A cysteine in a loop is the landmark of this site, with a methionine-rich helix nearby. It belongs to the target, an archaeal (2Fe-2S)-binding protein, and the binder is a nanobody. Every structure and outcome here is computed, from predicted complexes assessed at the interface, and none is measured.

Target sequence: MAKVYIINDDKWVDVPDGENLGKLDGQSSILFACHEGVCGSCLSHIVEGKENLEEPSDYEKQMLEMMGASEDQRLLCITKIKGGEVKVKQ

Starting nanobody, numbered sequentially along the chain: DVQLQESGGGSVQAGGSLTLSCTASGLSSNNNFSGWYRQAPGKERELIATIEPDGGTQYKDSVQGRFIITRDNTGDNTKSTVTLQMNRLKPEDTAVYYCNTFDYDRFRMTWGQGTRVTVSS

Modelled complex:
């Protein structure tokens, strides 16, 4: 089981290894809406454990650029966690 | 190129209403996502309402039941108007409001320049 620390909520959420972080929907204060990376609702800062995430796809990279995202931000709804621990903040 | 023009912002007393408009031109088709976002001073921009190409809508909980997003497609696929009706406004709704449009066929996102809404208590 991978673990995601939600800084906004001060809690850990367990997620299966290799799982899409859209799975956090309903389990934290992070809001998910479109689940397609288009709306930016799930845009979050990766504070620690960036190496435990799969690299962004070309699609995610383009969406992040169009959103004006910072280099430490990811669209969680289309981000996969390989395993281990990741800390995120909105 | 797509061009967006927001309008309808201004100052209003708590409990009042405003209607924001986002007029798009240069669209390639009617296959577009549109969203309304807002940014309060000192905060990051947040999504508040969306409308999908098929007309499906979603709202942030804080505006659910008070804000209504609609889209007018006039049969001219190069233009649309997306409207945000804001009712029972609260001081917490004070922000700069932005619309965007994402063209699924061209994979292109366009942002408006923003319109300011101030809600006084």

That cysteine is the target's Cys39. The nanobody's framework residues Tyr37 and Leu47 rest against it, while CDR3 reaches the helix carrying the target's Met63, Met66 and Met67. Each trial alters the incumbent, the best design so far, and is compared with it.

The first trial changes the binder's Tyr59 to His in CDR2 and Tyr104 to Arg in CDR3. Tyr59 has no steady contact, while Tyr104 hydrogen-bonds to the target's Glu36 and leans on Val38. After these substitutions, predicted affinity is about the same, and the incumbent stays. His59 also makes no steady contact, and Arg104 forms a salt bridge with Glu36. The binder's Phe33, Tyr37 and Leu47 lose packing on Cys39, while Thr50 gains it and Phe33 meets the target's Cys34. Gains and losses may cancel.

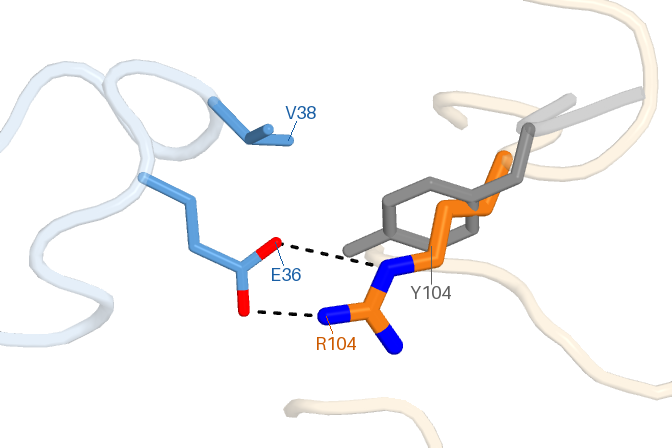
Tyr104 to Arg beside the target's Glu36 and Val38, with the old side chain gray, the new one orange and target residues blue. Throughout, dashed lines are the polar contacts of just the one model drawn; some don't hold up in repeat predictions, and the text doesn't count them.

The next trial changes Phe33 to Tyr in CDR1, where the ring lies against the target's Val38 and Cys39. When you put this substitution into the binder, predicted affinity falls. Tyr33 keeps the same partners, so contacts do not explain the drop. Perhaps the added hydroxyl is costly to bury against nonpolar side chains.

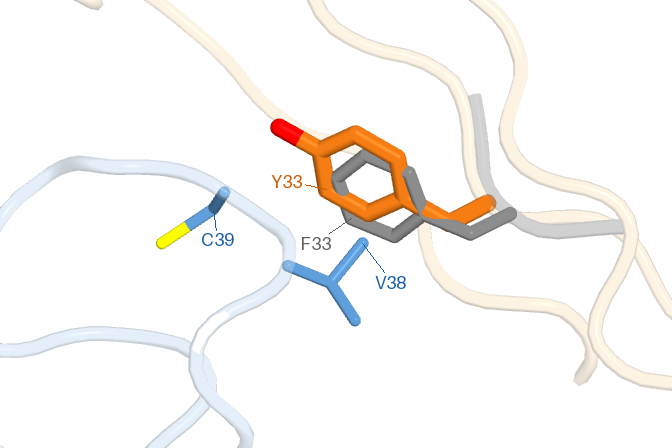
Phe33 to Tyr, with the target's Val38 and Cys39.

Now Tyr104 goes to Asp and Arg108 to Tyr, both in CDR3. Tyr104 engages the target's Glu36 and Val38, and Arg108 only grazes Met66. In modelled binding, the advantage goes to the incumbent. Neither new residue holds a contact. The binder's Phe33 gains Cys34, but packing on the target's Cys39 and Leu31 is lost elsewhere. A short acid is a poor partner for Glu36, though either substitution could be responsible.

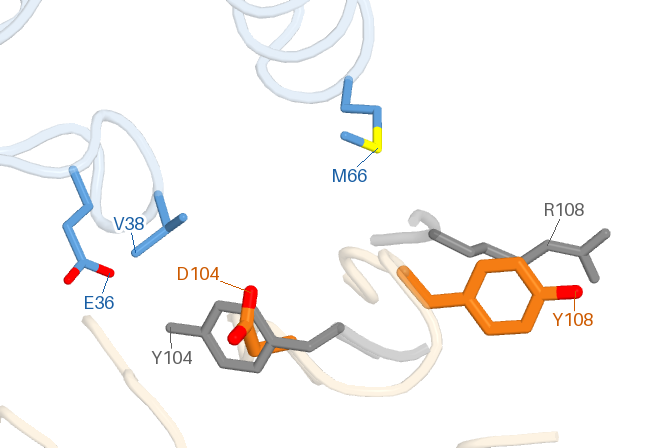
Tyr104 to Asp and Arg108 to Tyr, with the target's Glu36, Val38 and Met66.

Another trial pairs Thr50 to Val in CDR2 with Tyr104 to Arg. Thr50 just brushes the target's Cys39, and Tyr104 still meets Glu36 and Val38. After this pair, predicted affinity is higher, and the variant becomes the incumbent. Val50 packs on Cys39, and Arg104 makes the salt bridge with Glu36. In the binder, Phe33 trades Cys39 for Cys34, Tyr37 gains Met67, and Lys60 leaves Leu31. Valine replaces threonine's hydroxyl with a methyl, which plausibly suits a sulfur-bearing neighbour. Neither substitution is tested alone, so they share the credit.

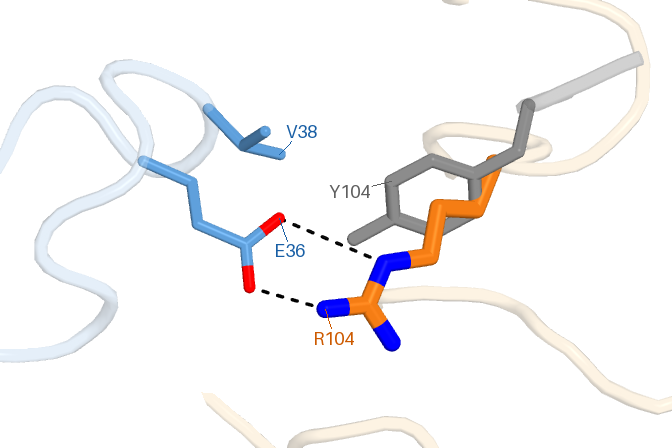
Tyr104 to Arg, with the target's Glu36 and Val38.

The same positions change again, Val50 to Ile and Arg104 to Asp, replacing the residues that meet the target's Cys39 and Glu36. With these in the binder, predicted affinity holds roughly level, so Val50 and Arg104 remain. Ile50 packs on the target's Ala33 instead, Asp104 has no steady partner, and the binder's Gln58 gains a hydrogen bond to the Ala33 backbone. The salt bridge appears dispensable here, perhaps because the new contacts compensate.

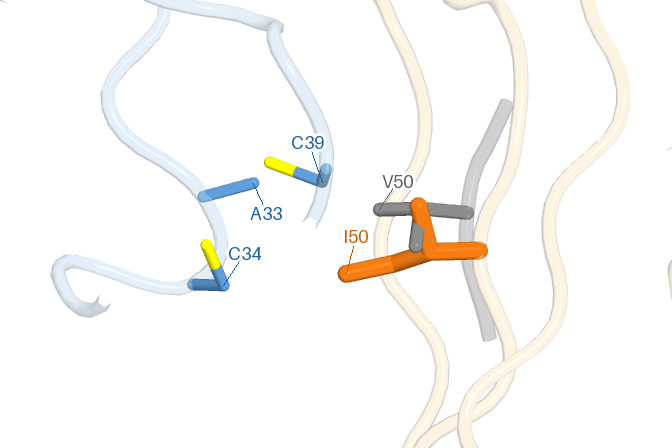
Val50 to Ile, with the target's Ala33, Cys34 and Cys39.

Next come Phe33 to Tyr and, in CDR3, Phe102 to His. Phe33 now touches the target's Cys34 and Val38, while Phe102 spans Val38, Met63 and Met66. Against this variant, the incumbent has a large predicted advantage. The variant cannot be placed reliably, so there are no new contacts to read. Both substitutions bring polar atoms to a greasy surface, a likely cost.

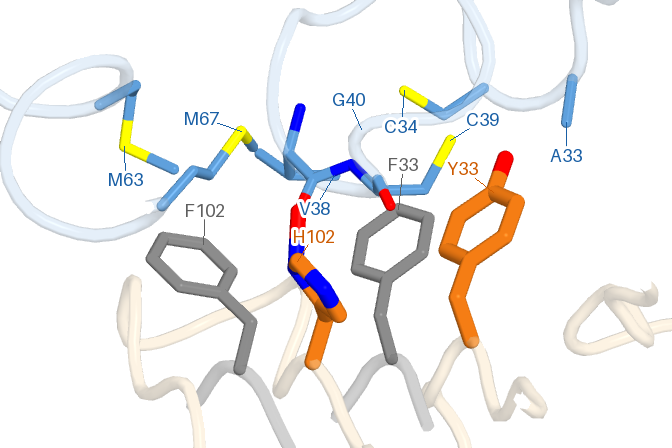
Phe33 to Tyr and Phe102 to His, with target residues including Cys34, Val38, Cys39 and Met63.

The following trial changes Phe107 to His. This CDR3 ring lies along the target's helix, on its Tyr59, Gln62, Met63 and Met66. After the substitution, predicted affinity is far lower. His107 retains only the target's Tyr59, and the framework loses packing too: Tyr37 on Met67, Glu44 on His45 and Leu47 on Cys39. The smaller, more polar ring probably covers the methionines poorly, loosening the wider interface.

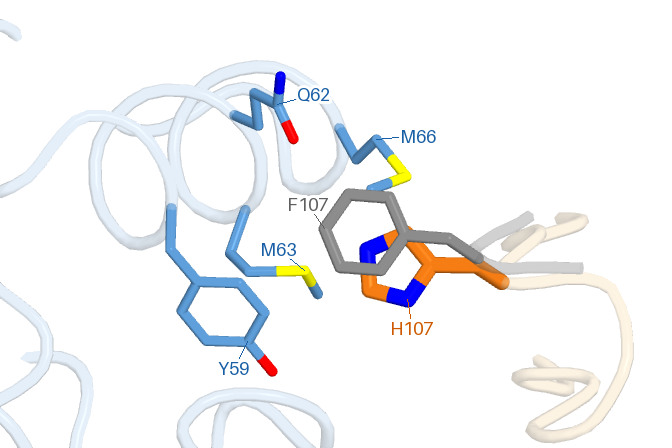
Phe107 to His, with the target's Tyr59, Gln62, Met63 and Met66.

Staying in CDR3, Arg104 goes to Asn and Met109 to Thr. Arg104 pairs with the target's Glu36, and Met109 nestles against Met66 and Met67. When you put both into the binder, expected affinity falls steeply, and no dependable arrangement emerges. Since an earlier variant manages without the salt bridge, suspicion leans toward the short, polar threonine facing the methionines, but the effects are not separated.

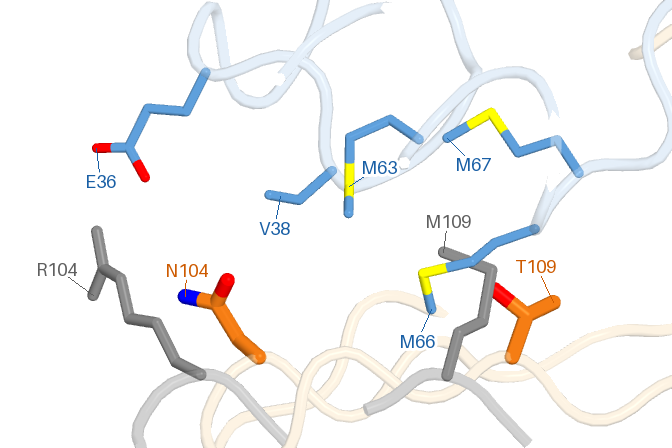
Arg104 to Asn and Met109 to Thr, with the target's Glu36, Val38, Met63, Met66 and Met67.

Then Phe33 goes to Ile and Phe107 to Leu. The former sits on the target's Cys34 and Val38, the latter on the helix from Tyr59 to Met66. The modelled comparison favors the incumbent by a wide margin, and the variant's position is uncertain. Both replacements are hydrophobic, which suggests that a ring's size or flat shape matters in at least one of these places.

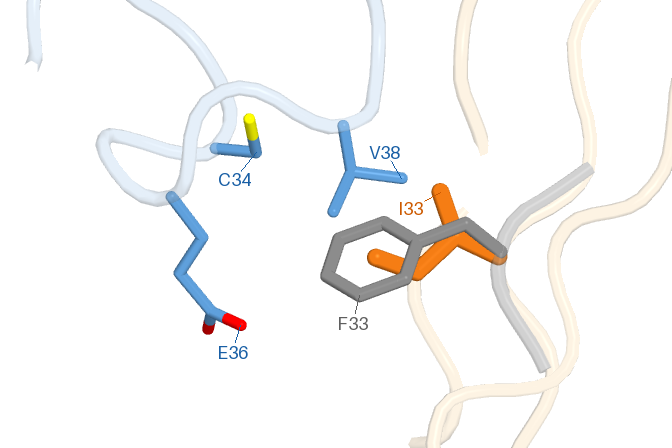
Phe33 to Ile, with the variant laid onto the earlier design's pose beside the target's Cys34, Glu36 and Val38.

The next pair is Glu52 to Asp in CDR2 and Phe102 to Met. Glu52 skims the target's Ala33 and Cys34, while Phe102 packs on Val38, Met63 and Met66. After these changes, predicted affinity is much lower, with no trustworthy placement. A flexible methionine may be unable to bridge loop and helix as the rigid ring does, though Asp52 could also contribute.

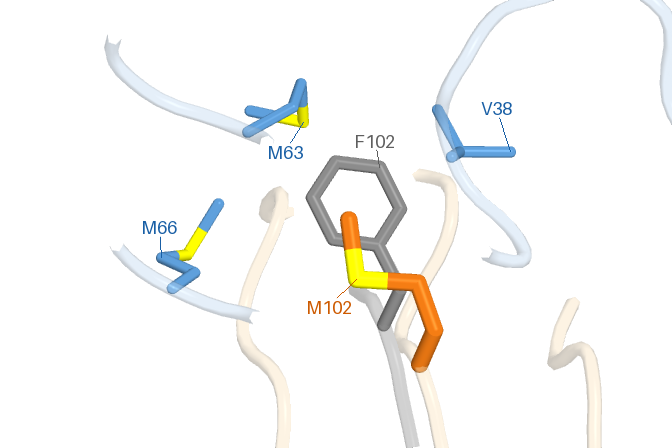
Phe102 to Met, with the target's Val38, Met63 and Met66.

In CDR2, Val50 now goes to Phe and the binder's Tyr59 to Lys. Val50 rests on the target's Cys39, and Tyr59 hardly reaches Leu31. Put these into the binder and predicted affinity roughly holds, leaving the incumbent in place. Phe50 spreads over Cys34, Val38 and Cys39, but the binder's Phe33 loses Cys34, and Lys59 stays peripheral. The new ring may simply take over surface that is already covered.

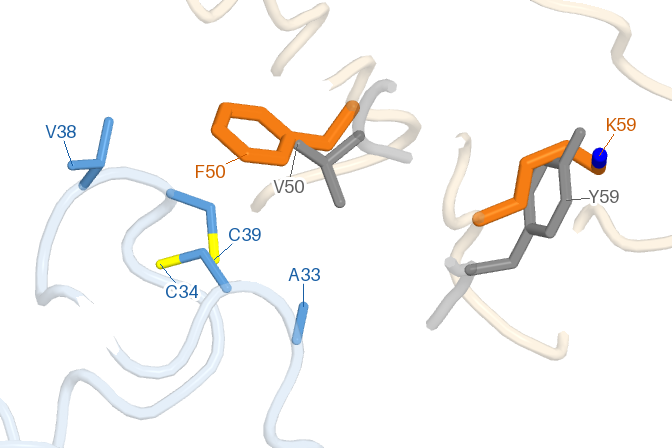
Val50 to Phe and Tyr59 to Lys, with the target's Ala33, Cys34, Val38 and Cys39.

Another trial combines Gln58 to Leu in CDR2 with Arg104 to Ile. Gln58 packs on the target's Ala33, and Arg104 pairs with Glu36. In computed binding, the incumbent comes out far ahead, and the variant finds no convincing fit. Both sites exchange polar side chains for greasy ones, which may suit their surroundings poorly, but there are no contacts to settle the cause.

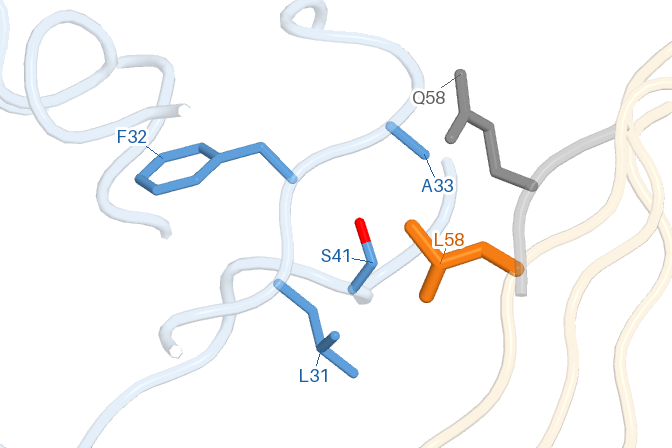
Gln58 to Leu, with the target's Leu31, Phe32, Ala33 and Ser41.

Now Gln58, still against the target's Ala33, goes to Asp. After this substitution, predicted affinity is higher, and Asp58 joins Val50 and Arg104 in the incumbent. It packs on Ala33 just as glutamine does, so the contacts leave the gain unexplained. A shorter polar side chain may settle more easily at this edge of the loop.

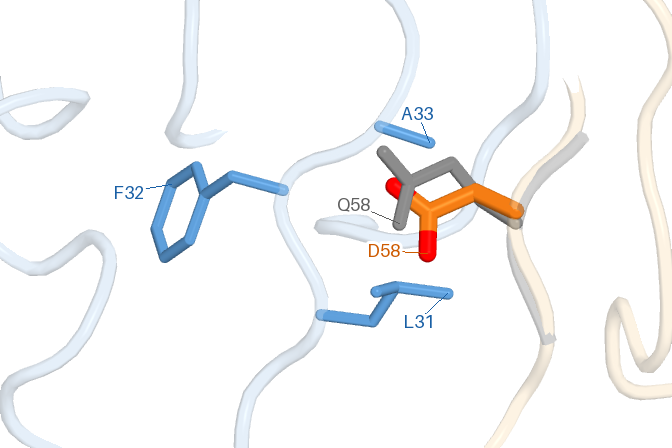
Gln58 to Asp, with the target's Leu31, Phe32 and Ala33.

Back in CDR3, Phe107 and Met109 both go to Ile. Between them they cover the target's Tyr59, Gln62, Met63, Met66 and Met67. When you put both isoleucines into the binder, predicted affinity drops sharply, and the complex has no reliable geometry. Isoleucine branches close to the backbone and reaches less far, so the pair probably leaves the helix poorly covered.

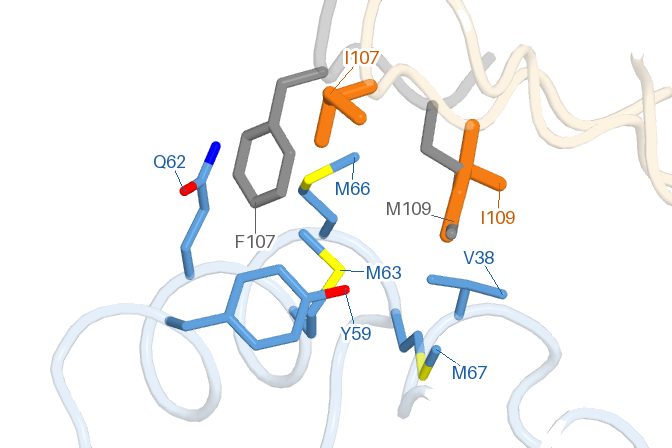
Phe107 to Ile and Met109 to Ile, with the target's Val38, Tyr59, Gln62, Met63, Met66 and Met67.

The next trial changes Asp58, which touches the target's Ala33, to Pro. In predicted binding, the advantage lies with the incumbent. Pro58 still meets Ala33, but the binder's Phe102 loses the target's Met66. Proline restricts the backbone and lacks an amide hydrogen, so it may nudge the nanobody's seating.

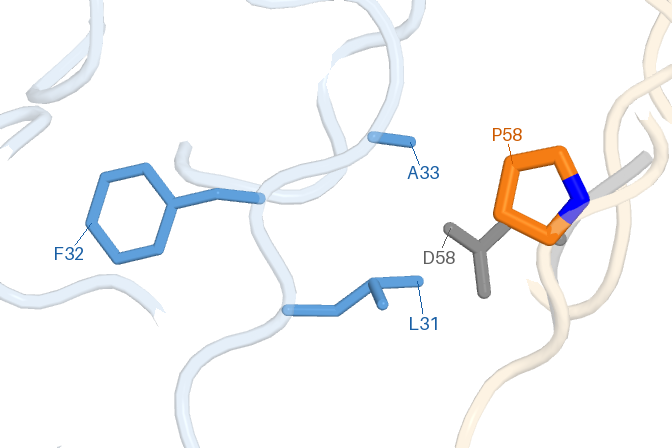
Asp58 to Pro, with the target's Leu31, Phe32 and Ala33.

Then Val50 goes to Leu and Phe102 to Glu. Val50 contacts the target's Cys39, and Phe102 contacts Val38, Met63 and Met66. After these substitutions, expected affinity is far lower, and the binder cannot be positioned with confidence. Other variants tolerate Ile and Phe at position 50, so the likelier cause is a charge pressed against nonpolar side chains at position 102.

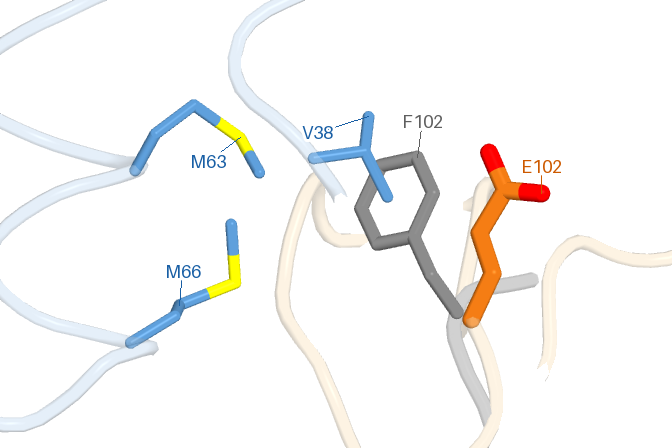
Phe102 to Glu, with the variant laid onto the earlier design's pose beside the target's Val38, Met63 and Met66.

A further trial changes Arg108, which only grazes the target's Met66, to Leu. With leucine in the binder, predicted affinity stays about level, and Arg108 is kept. Leu108 is equally marginal, although the binder's Phe33 picks up the target's Glu36. This position seems to contribute little to the interface.

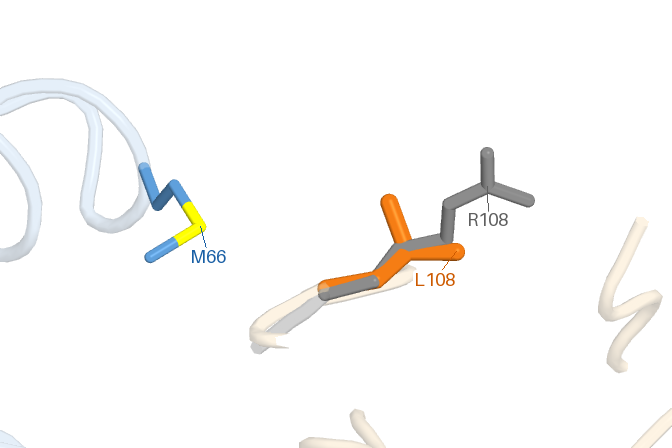
Arg108 to Leu, with the target's Met66.

The best design overall carries Thr50 to Val, Gln58 to Asp and Tyr104 to Arg. It is predicted to bind far better than the start, with a moderately confident interface.

Final sequence: DVQLQESGGGSVQAGGSLTLSCTASGLSSNNNFSGWYRQAPGKERELIAVIEPDGGTDYKDSVQGRFIITRDNTGDNTKSTVTLQMNRLKPEDTAVYYCNTFDRDRFRMTWGQGTRVTVSS

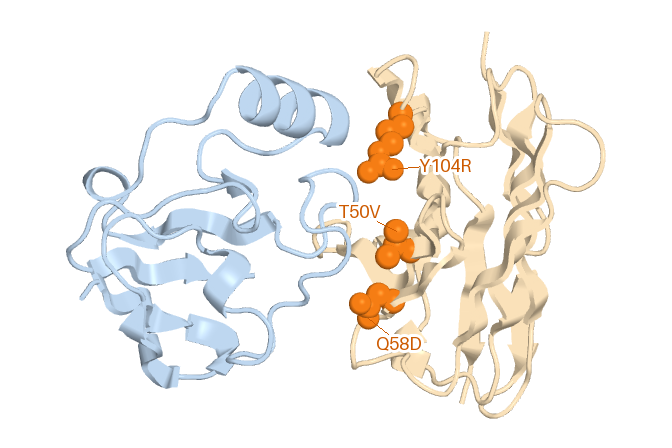
The final complex, with the target pale blue, the binder pale orange and side chains that differ from the start as orange spheres.

The predictions favor broad hydrophobic cover running from the target's cysteine loop to its helix. In the binder, that means Phe33 on Cys34 and Val38, Phe102 between loop and helix, Phe107 along the helix, and a long Met109 against Met66 and Met67. The evidence is most direct for Phe33 and Phe107, since the others change only in pairs. In the framework, Tyr37, Arg45 and Trp111 hydrogen-bond to the target's backbone, Leu47 packs on Cys39 and Ser41, and Glu44 and Lys60 add polar links, though none of these is varied.

Around that core, the predictions favor a nonpolar residue at binder position 50, where valine suffices, and aspartate at 58. Arginine at 104 complements the target's Glu36 but appears optional, and positions 59 and 108 look permissive. What they disfavor is proline at 58, a hydroxyl on the ring at 33, and smaller, polar or charged replacements for the side chains covering the target's Val38 and methionines.